How does a small protein hold on to a surface that is part exposed strand edge, part aromatic patch, and ringed with charges? The strand needs backbone hydrogen bonds, the rings need nonpolar cover, and the charges need partners or water. That was the problem posed by our target, an OmpA-like domain-containing protein from unclassified Elusimicrobiota. All structures and binding effects here were computed, and none was measured.

The target sequence: MDNNNKYSSVYDSPEPEGSGDDAHGSPLWMIIYTDMITNLMIFFMLCYCLTWLSKEEREIAAASFAKTFSGKDVKVEQIEQKQDEKQAEDKIKEQFTNVEINEEKIKITLPSPVLFDSGKAELKPQVKSILHEIAKVIKNMPNRIVVEGHTDNKPIKSKDFKSNWELSSARAFSVIRYFVDKEGLEAKRLIALGYGEYRPKTANDTPENCAVNRRIELSILRVK

The starting minibinder: DKDEMVISLSKSLYREFKADDDNVKFEKIKLGDGRYEFKIGNFIIIIEKYEDHLKLEVEKAPQ

The binder had 63 residues, so any higher residue number belongs to the target. Its first helix lay against the target helix carrying Trp165 and Phe173, and its fourth strand paired with the target's Ala192 and Gly194. Each mutant was made from, and compared with, the best design so far, which we will call the template.

## Mutant 1: Glu16Leu + Phe43Trp

In the binder's helix, Glu16 sat near another acid, the target's Glu122, while Phe43 on the third strand touched Val180 and Asp181. Predicted binding improved, and this mutant became the template. Leu16 met Ala121 and Glu122, Trp43 extended its reach to Phe173 and Arg177, and the binder's Lys60 gained a salt bridge to Asp181. Less repulsion, broader packing or both could have contributed.

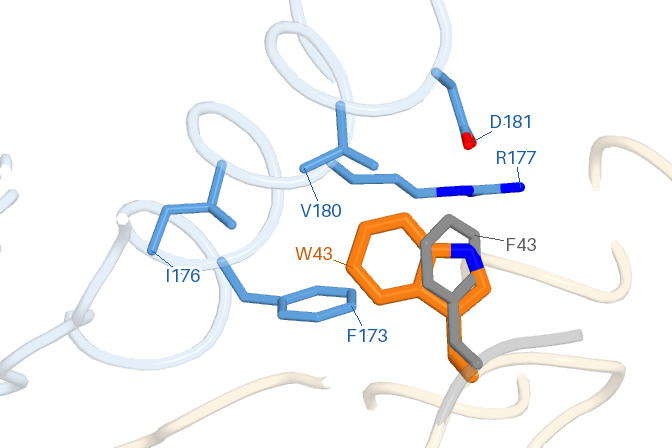
Phe43Trp, with the old side chain gray, the new one orange, and target residues including Phe173, Arg177, Val180 and Asp181 blue. Dashes in these pictures mark polar contacts in a single prediction; the text counts only contacts that most of the models share.

## Mutant 2: Leu54Met

Leu54, on the pairing strand, leaned on Trp165 and shared a backbone hydrogen bond with Gly194. Computed binding went up, so methionine was carried forward. Met54 kept the backbone bond but lost the Trp165 contact, which leaves the gain unexplained.

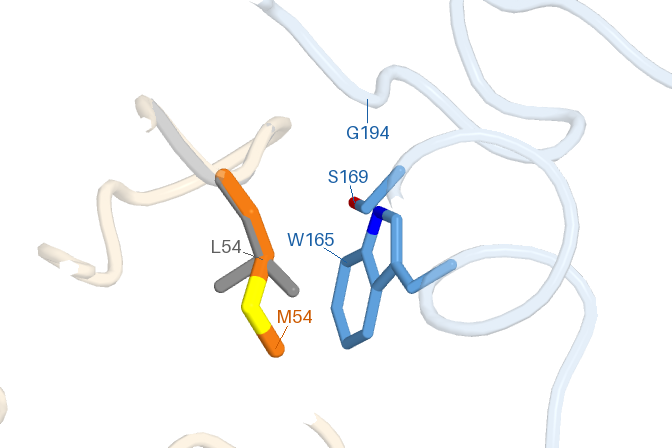
Leu54Met beside target Trp165, Ser169 and Gly194.

## Mutant 3: Trp43Tyr

Trp43 spanned the target's Phe173, Arg177, Val180 and Asp181. With tyrosine, the design was predicted to bind more weakly, and tryptophan stayed. Tyr43 touched Val180 and hydrogen-bonded to Asp181, but it let go of Phe173 and Arg177, and the Lys60 salt bridge disappeared. The broad indole ring was apparently worth more than the new hydrogen bond.

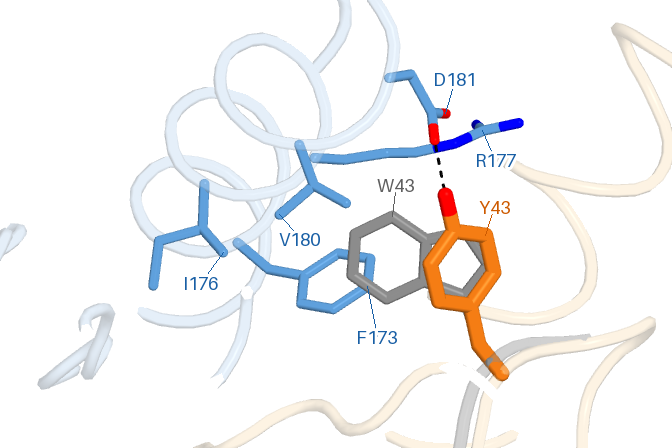
Trp43Tyr with target Phe173, Arg177, Val180 and Asp181.

## Mutant 4: Leu9Tyr + Asp52Ile

Leu9, in the helix, rested on Glu166 and Ser169. Asp52, in a loop, formed a salt bridge with Arg199, touched Tyr195 and bonded to Trp165 through its backbone. The pair ranked far worse and was dropped. Tyr9 added hydrogen bonds to the target backbone, but Ile52 lost both polar links, and the binder's Ser12, Leu13 and Leu16 each gave up a contact. A bulky ring may have displaced the helix, though the loop could share the blame.

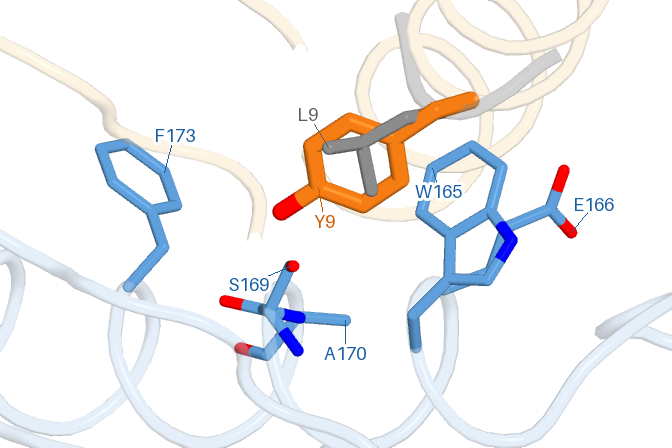
Leu9Tyr with target Glu166, Ser169 and Ala170.

## Mutant 5: Arg15Glu + Ile45Phe + His53Asn

The helix residue Arg15 hydrogen-bonded to the backbone of Asp160, Ile45 on the third strand touched Phe173, and His53 in the loop lay against Tyr195. Computed binding fell sharply, and the template stood. Phe45 still met Phe173, and Asn53 added hydrogen bonds to Trp165 and Gly194, but Glu15 found no lasting partner. An acid near Asp160 or crowding at position 45 might account for the loss.

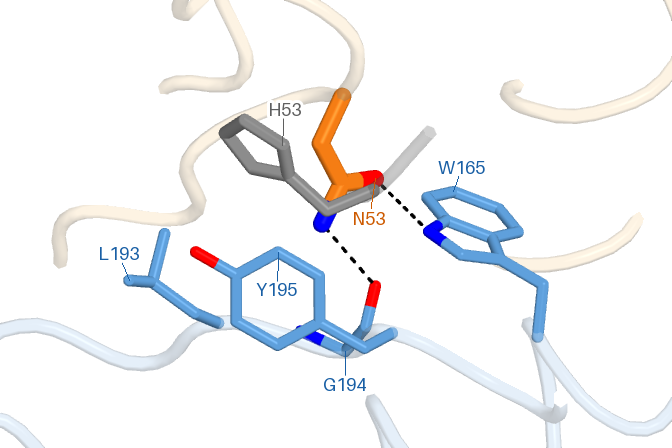
His53Asn with target Trp165, Gly194 and Tyr195.

## Mutant 6: Arg15Lys + Ile45Leu + His53Val

The same positions, facing Asp160, Phe173 and Tyr195, received different replacements. Predicted binding was essentially unchanged, and none was kept. Lys15 only grazed Asp160, Leu45 stayed on Phe173, and Val53 touched Leu193 as well as Tyr195. Preserving a positive charge and an aliphatic side chain probably made this set easier to accommodate.

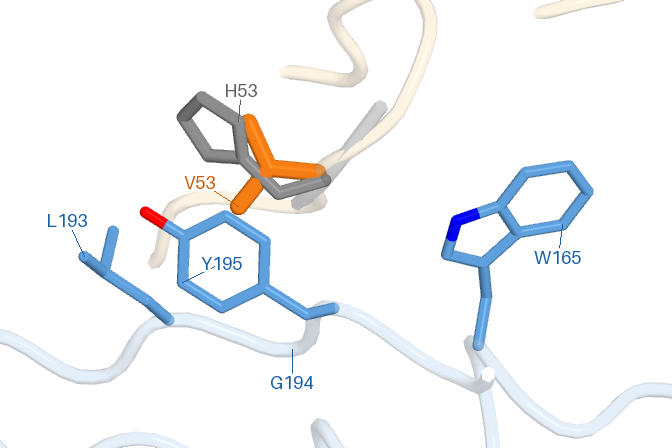
His53Val with target Leu193 and Tyr195.

## Mutant 7: Leu16Gln + Lys55Met + Glu59Met

Leu16 contacted Ala121 and Glu122. Along the pairing strand, Lys55 lay across Ile191 and Leu193, and Glu59 brushed Ala187. This mutant ranked about level with the template, which was retained. Gln16 traded its packing for a hydrogen bond to Ser174, while both methionines reproduced the old contacts. Lys55 thus seemed to serve mainly through its hydrocarbon stem.

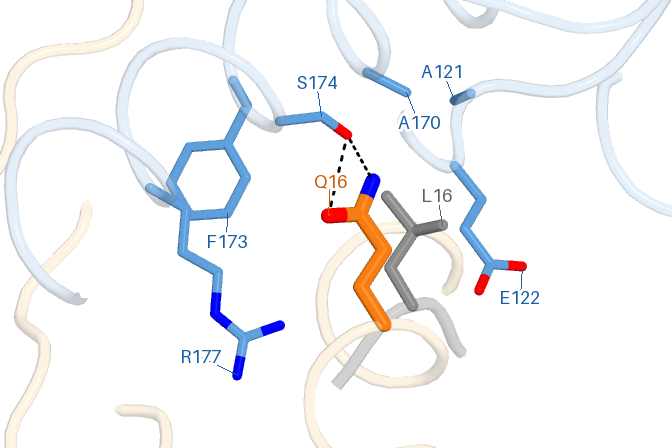
Leu16Gln with target Ala121, Glu122, Ser174 and Arg177.

## Mutant 8: Tyr36Gly + Met54Phe + Ala61Leu

Tyr36 on the second strand and Ala61 near the chain's end had no persistent target contact, and Met54 offered only its backbone bond to Gly194. The mutant was predicted to bind more tightly, and all three replacements entered the template. Phe54 kept that bond and settled against Trp165 and Ser169, while Gly36 and Leu61 remained off the interface. The added aromatic packing is the likeliest cause, although it was not tested alone.

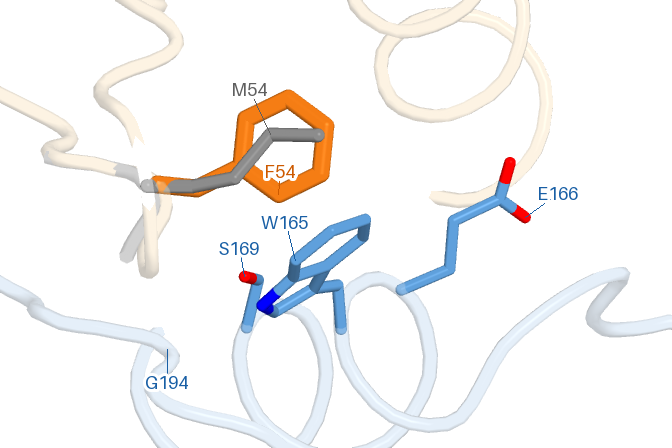
Met54Phe with target Trp165, Ser169 and Gly194.

## Mutant 9: Ile45Leu + Asp52Asn + His53Val

Ile45 covered Phe173, Asp52 paired with Arg199, and His53 touched Tyr195. Computed binding hardly moved, so the template stayed. Leu45 held its contact, Val53 added Leu193, and Asn52 lost the salt bridge but touched Tyr198 and kept the backbone bond to Trp165. The salt bridge appeared dispensable, or at least replaceable.

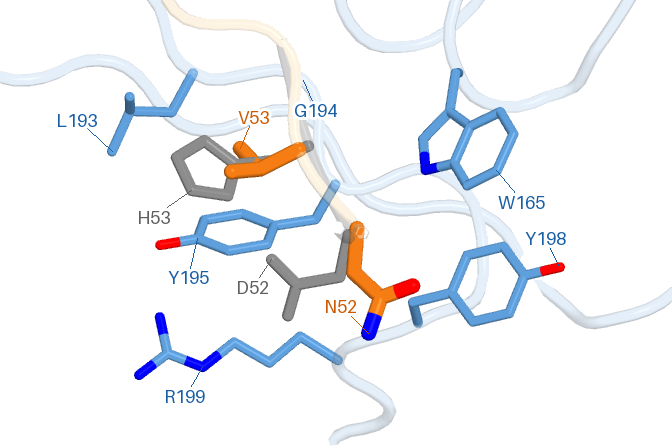
Asp52Asn + His53Val with target Leu193, Tyr195, Tyr198 and Arg199.

## Mutant 10: Phe17Gln + Ile45Lys

Phe17 from the helix and Ile45 from the sheet converged on the target's Phe173, with Phe17 also touching Arg177. Predicted binding was greatly reduced, and the pair was set aside. Gln17 scarcely reached Arg177, and Lys45 had no stable contact. Putting two polar side chains here presumably dismantled the nonpolar cover over Phe173.

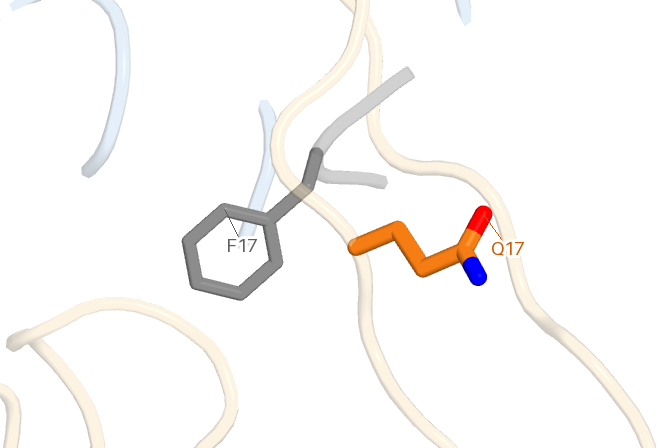
Phe17Gln, with the earlier binder superimposed on the new pose.

## Mutant 11: Leu9Phe + His53Val + Phe54Leu

Leu9 sat on Glu166 and Ser169, His53 on Tyr195, and Phe54 on Trp165 and Ser169. The combination ranked worse and was not adopted. All those contacts survived, with Phe9 adding Ala170 and Val53 adding Leu193, so contacts alone do not explain the decline. Since Val53 had been tolerated before, a poorer fit at position 9 or 54 seems more likely.

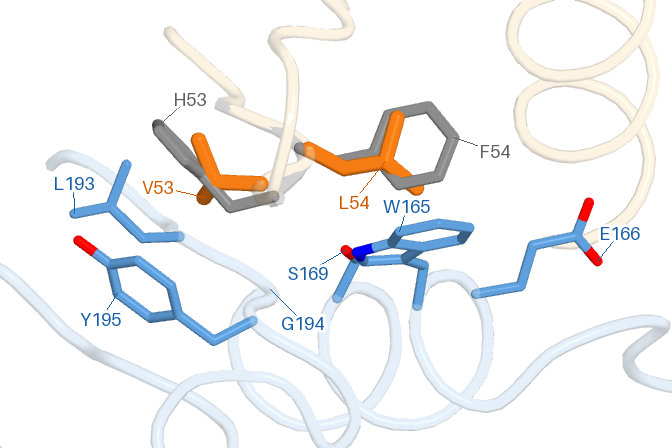
His53Val + Phe54Leu with target Trp165, Ser169, Leu193 and Tyr195.

## Mutant 12: Arg15Lys + Asp52Asn + His53Val

Arg15 engaged Asp160, while Asp52 and His53 faced Arg199 and Tyr195. There was no appreciable change in predicted binding, and the template carried on. Lys15 formed a salt bridge with Asp160, and the loop again picked up Tyr198 and Leu193. These positions seemed able to exchange one modest interaction for another.

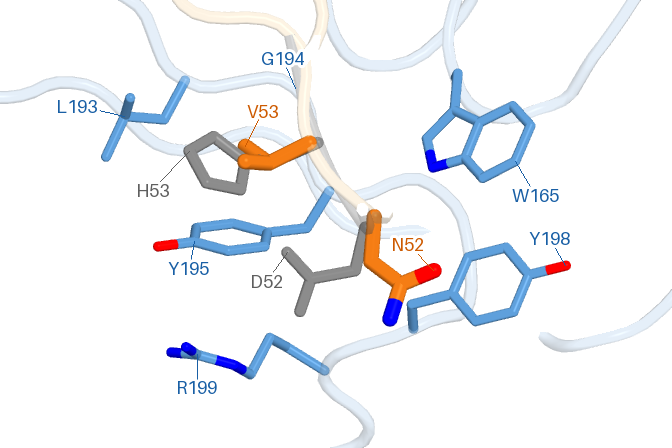
Asp52Asn + His53Val beside target Trp165, Leu193, Tyr198 and Arg199.

## Mutant 13: Ser8His + Leu9Arg + Leu56Val

Ser8 hydrogen-bonded to Glu166, Leu9 touched Glu166 and Ser169, and Leu56 reached Phe173 from the pairing strand. Computed binding went down steeply, and nothing was carried forward. His8 touched Lys162 in place of the Glu166 bond, Arg9 lay along Trp165 and Glu166 without a salt bridge, and Val56 kept its backbone bond to Ala192 but fell short of Phe173. Extra bulk on the helix and too little on the strand may both have mattered.

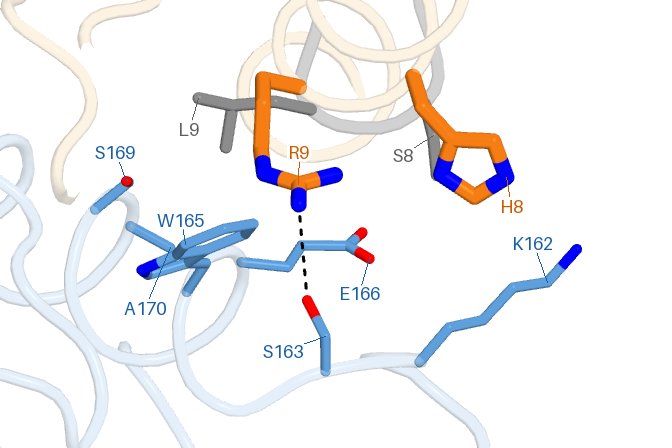
Ser8His + Leu9Arg with target Lys162, Trp165 and Glu166.

## Mutant 14: Leu16Pro + Asp52Asn

Leu16 touched Ala121, and Asp52 linked to Trp165 and Arg199. The ranking was about the same, leaving the template in place. Pro16 left Ala121 and just skimmed Arg177, while Asn52 behaved as before. Proline usually strains a helix, so its tolerance here suggests that the predictions depended little on leucine at this position.

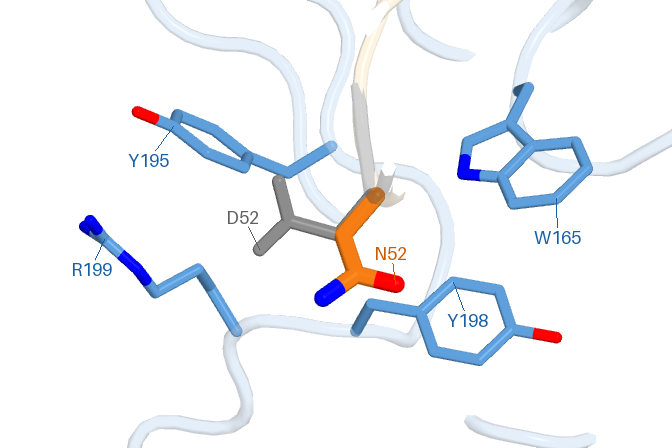
Asp52Asn with target Trp165, Tyr198 and Arg199.

## Mutant 15: Glu51Pro + Leu56Phe

The loop residue Glu51 had only a glancing contact with Trp165, whereas Leu56 pressed against Phe173. This mutant was predicted to bind more weakly and was left behind. Phe56 preserved the strand pairing but contacted Ser169 and Ala192 instead of Phe173. As with valine, losing Phe173 may have contributed, though an effect of the proline cannot be excluded.

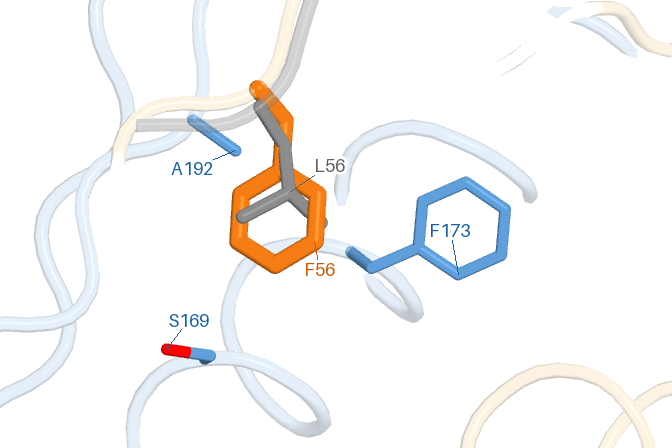
Leu56Phe with target Ser169, Phe173 and Ala192.

## Mutant 16: Phe17Glu + Asp20Gln + Glu59Phe

Phe17 lay on Phe173 and Arg177, Asp20 in the same helix formed a salt bridge with Arg177, and Glu59 hardly reached Ala187. Predicted binding held roughly steady, and the template was kept. Glu17 retained both contacts and took over the salt bridge, Gln20 hydrogen-bonded to Arg177, and Phe59 stayed peripheral. The new charge pair may have offset the missing ring and the loss of Leu56's contact with Phe173.

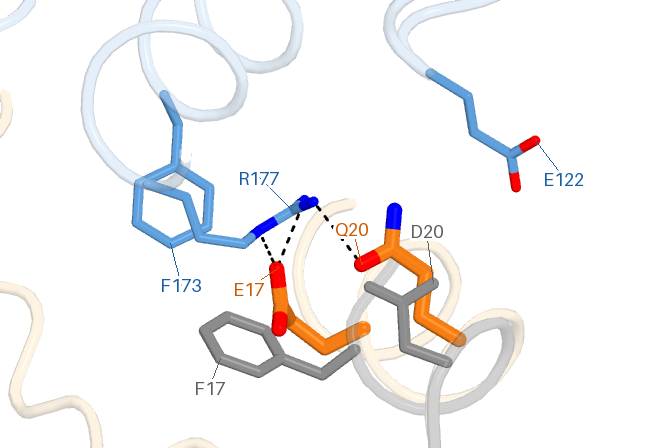
Phe17Glu + Asp20Gln with target Glu122, Phe173 and Arg177.

## The design and its target

The best design overall was mutant 8, which ranked far better than the start and had a confidently predicted interface. It differed from the start by Glu16Leu + Tyr36Gly + Phe43Trp + Leu54Phe + Ala61Leu.

Its sequence: DKDEMVISLSKSLYRLFKADDDNVKFEKIKLGDGRGEFKIGNWIIIIEKYEDHFKLEVEKLPQ

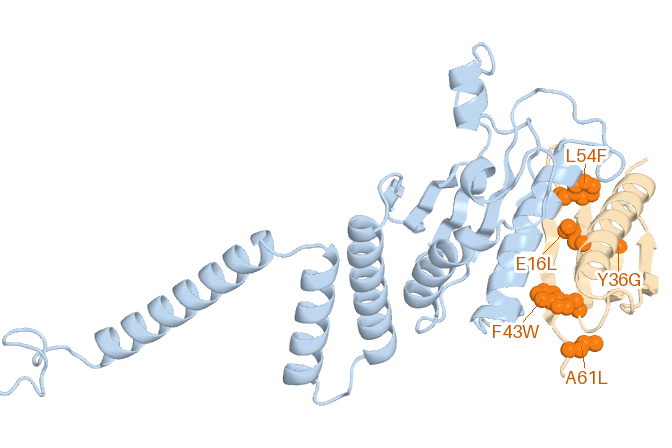
The whole final complex, with the target pale blue, the binder pale orange, and side chains that differ from the start as orange spheres.

So what did this target want? The predictions favored a binder strand paired to the target's Gly194 and Ala192 through positions 54 and 56, with nonpolar cover over Phe173 from Leu13, Phe17, Trp43, Ile45, Leu56 and Val58. Single replacements supported tryptophan over tyrosine at 43 and methionine over leucine at 54, and the best design placed phenylalanine at 54, against Trp165. Leucine was favored at 9 and 56, and isoleucine or leucine at 45, although that evidence came from combined replacements.

The rim was more forgiving. The predictions accepted arginine or lysine at 15 near Asp160, several uncharged residues at 16 near Glu122, aspartate or asparagine at 52, and histidine or valine at 53. Even position 17 took a glutamate when it paired with Arg177. They disfavored combinations that put a large side chain at 9, an acid at 15 or a differently sized residue at 56, or that made 17 and 45 polar together and withdrew both from Phe173.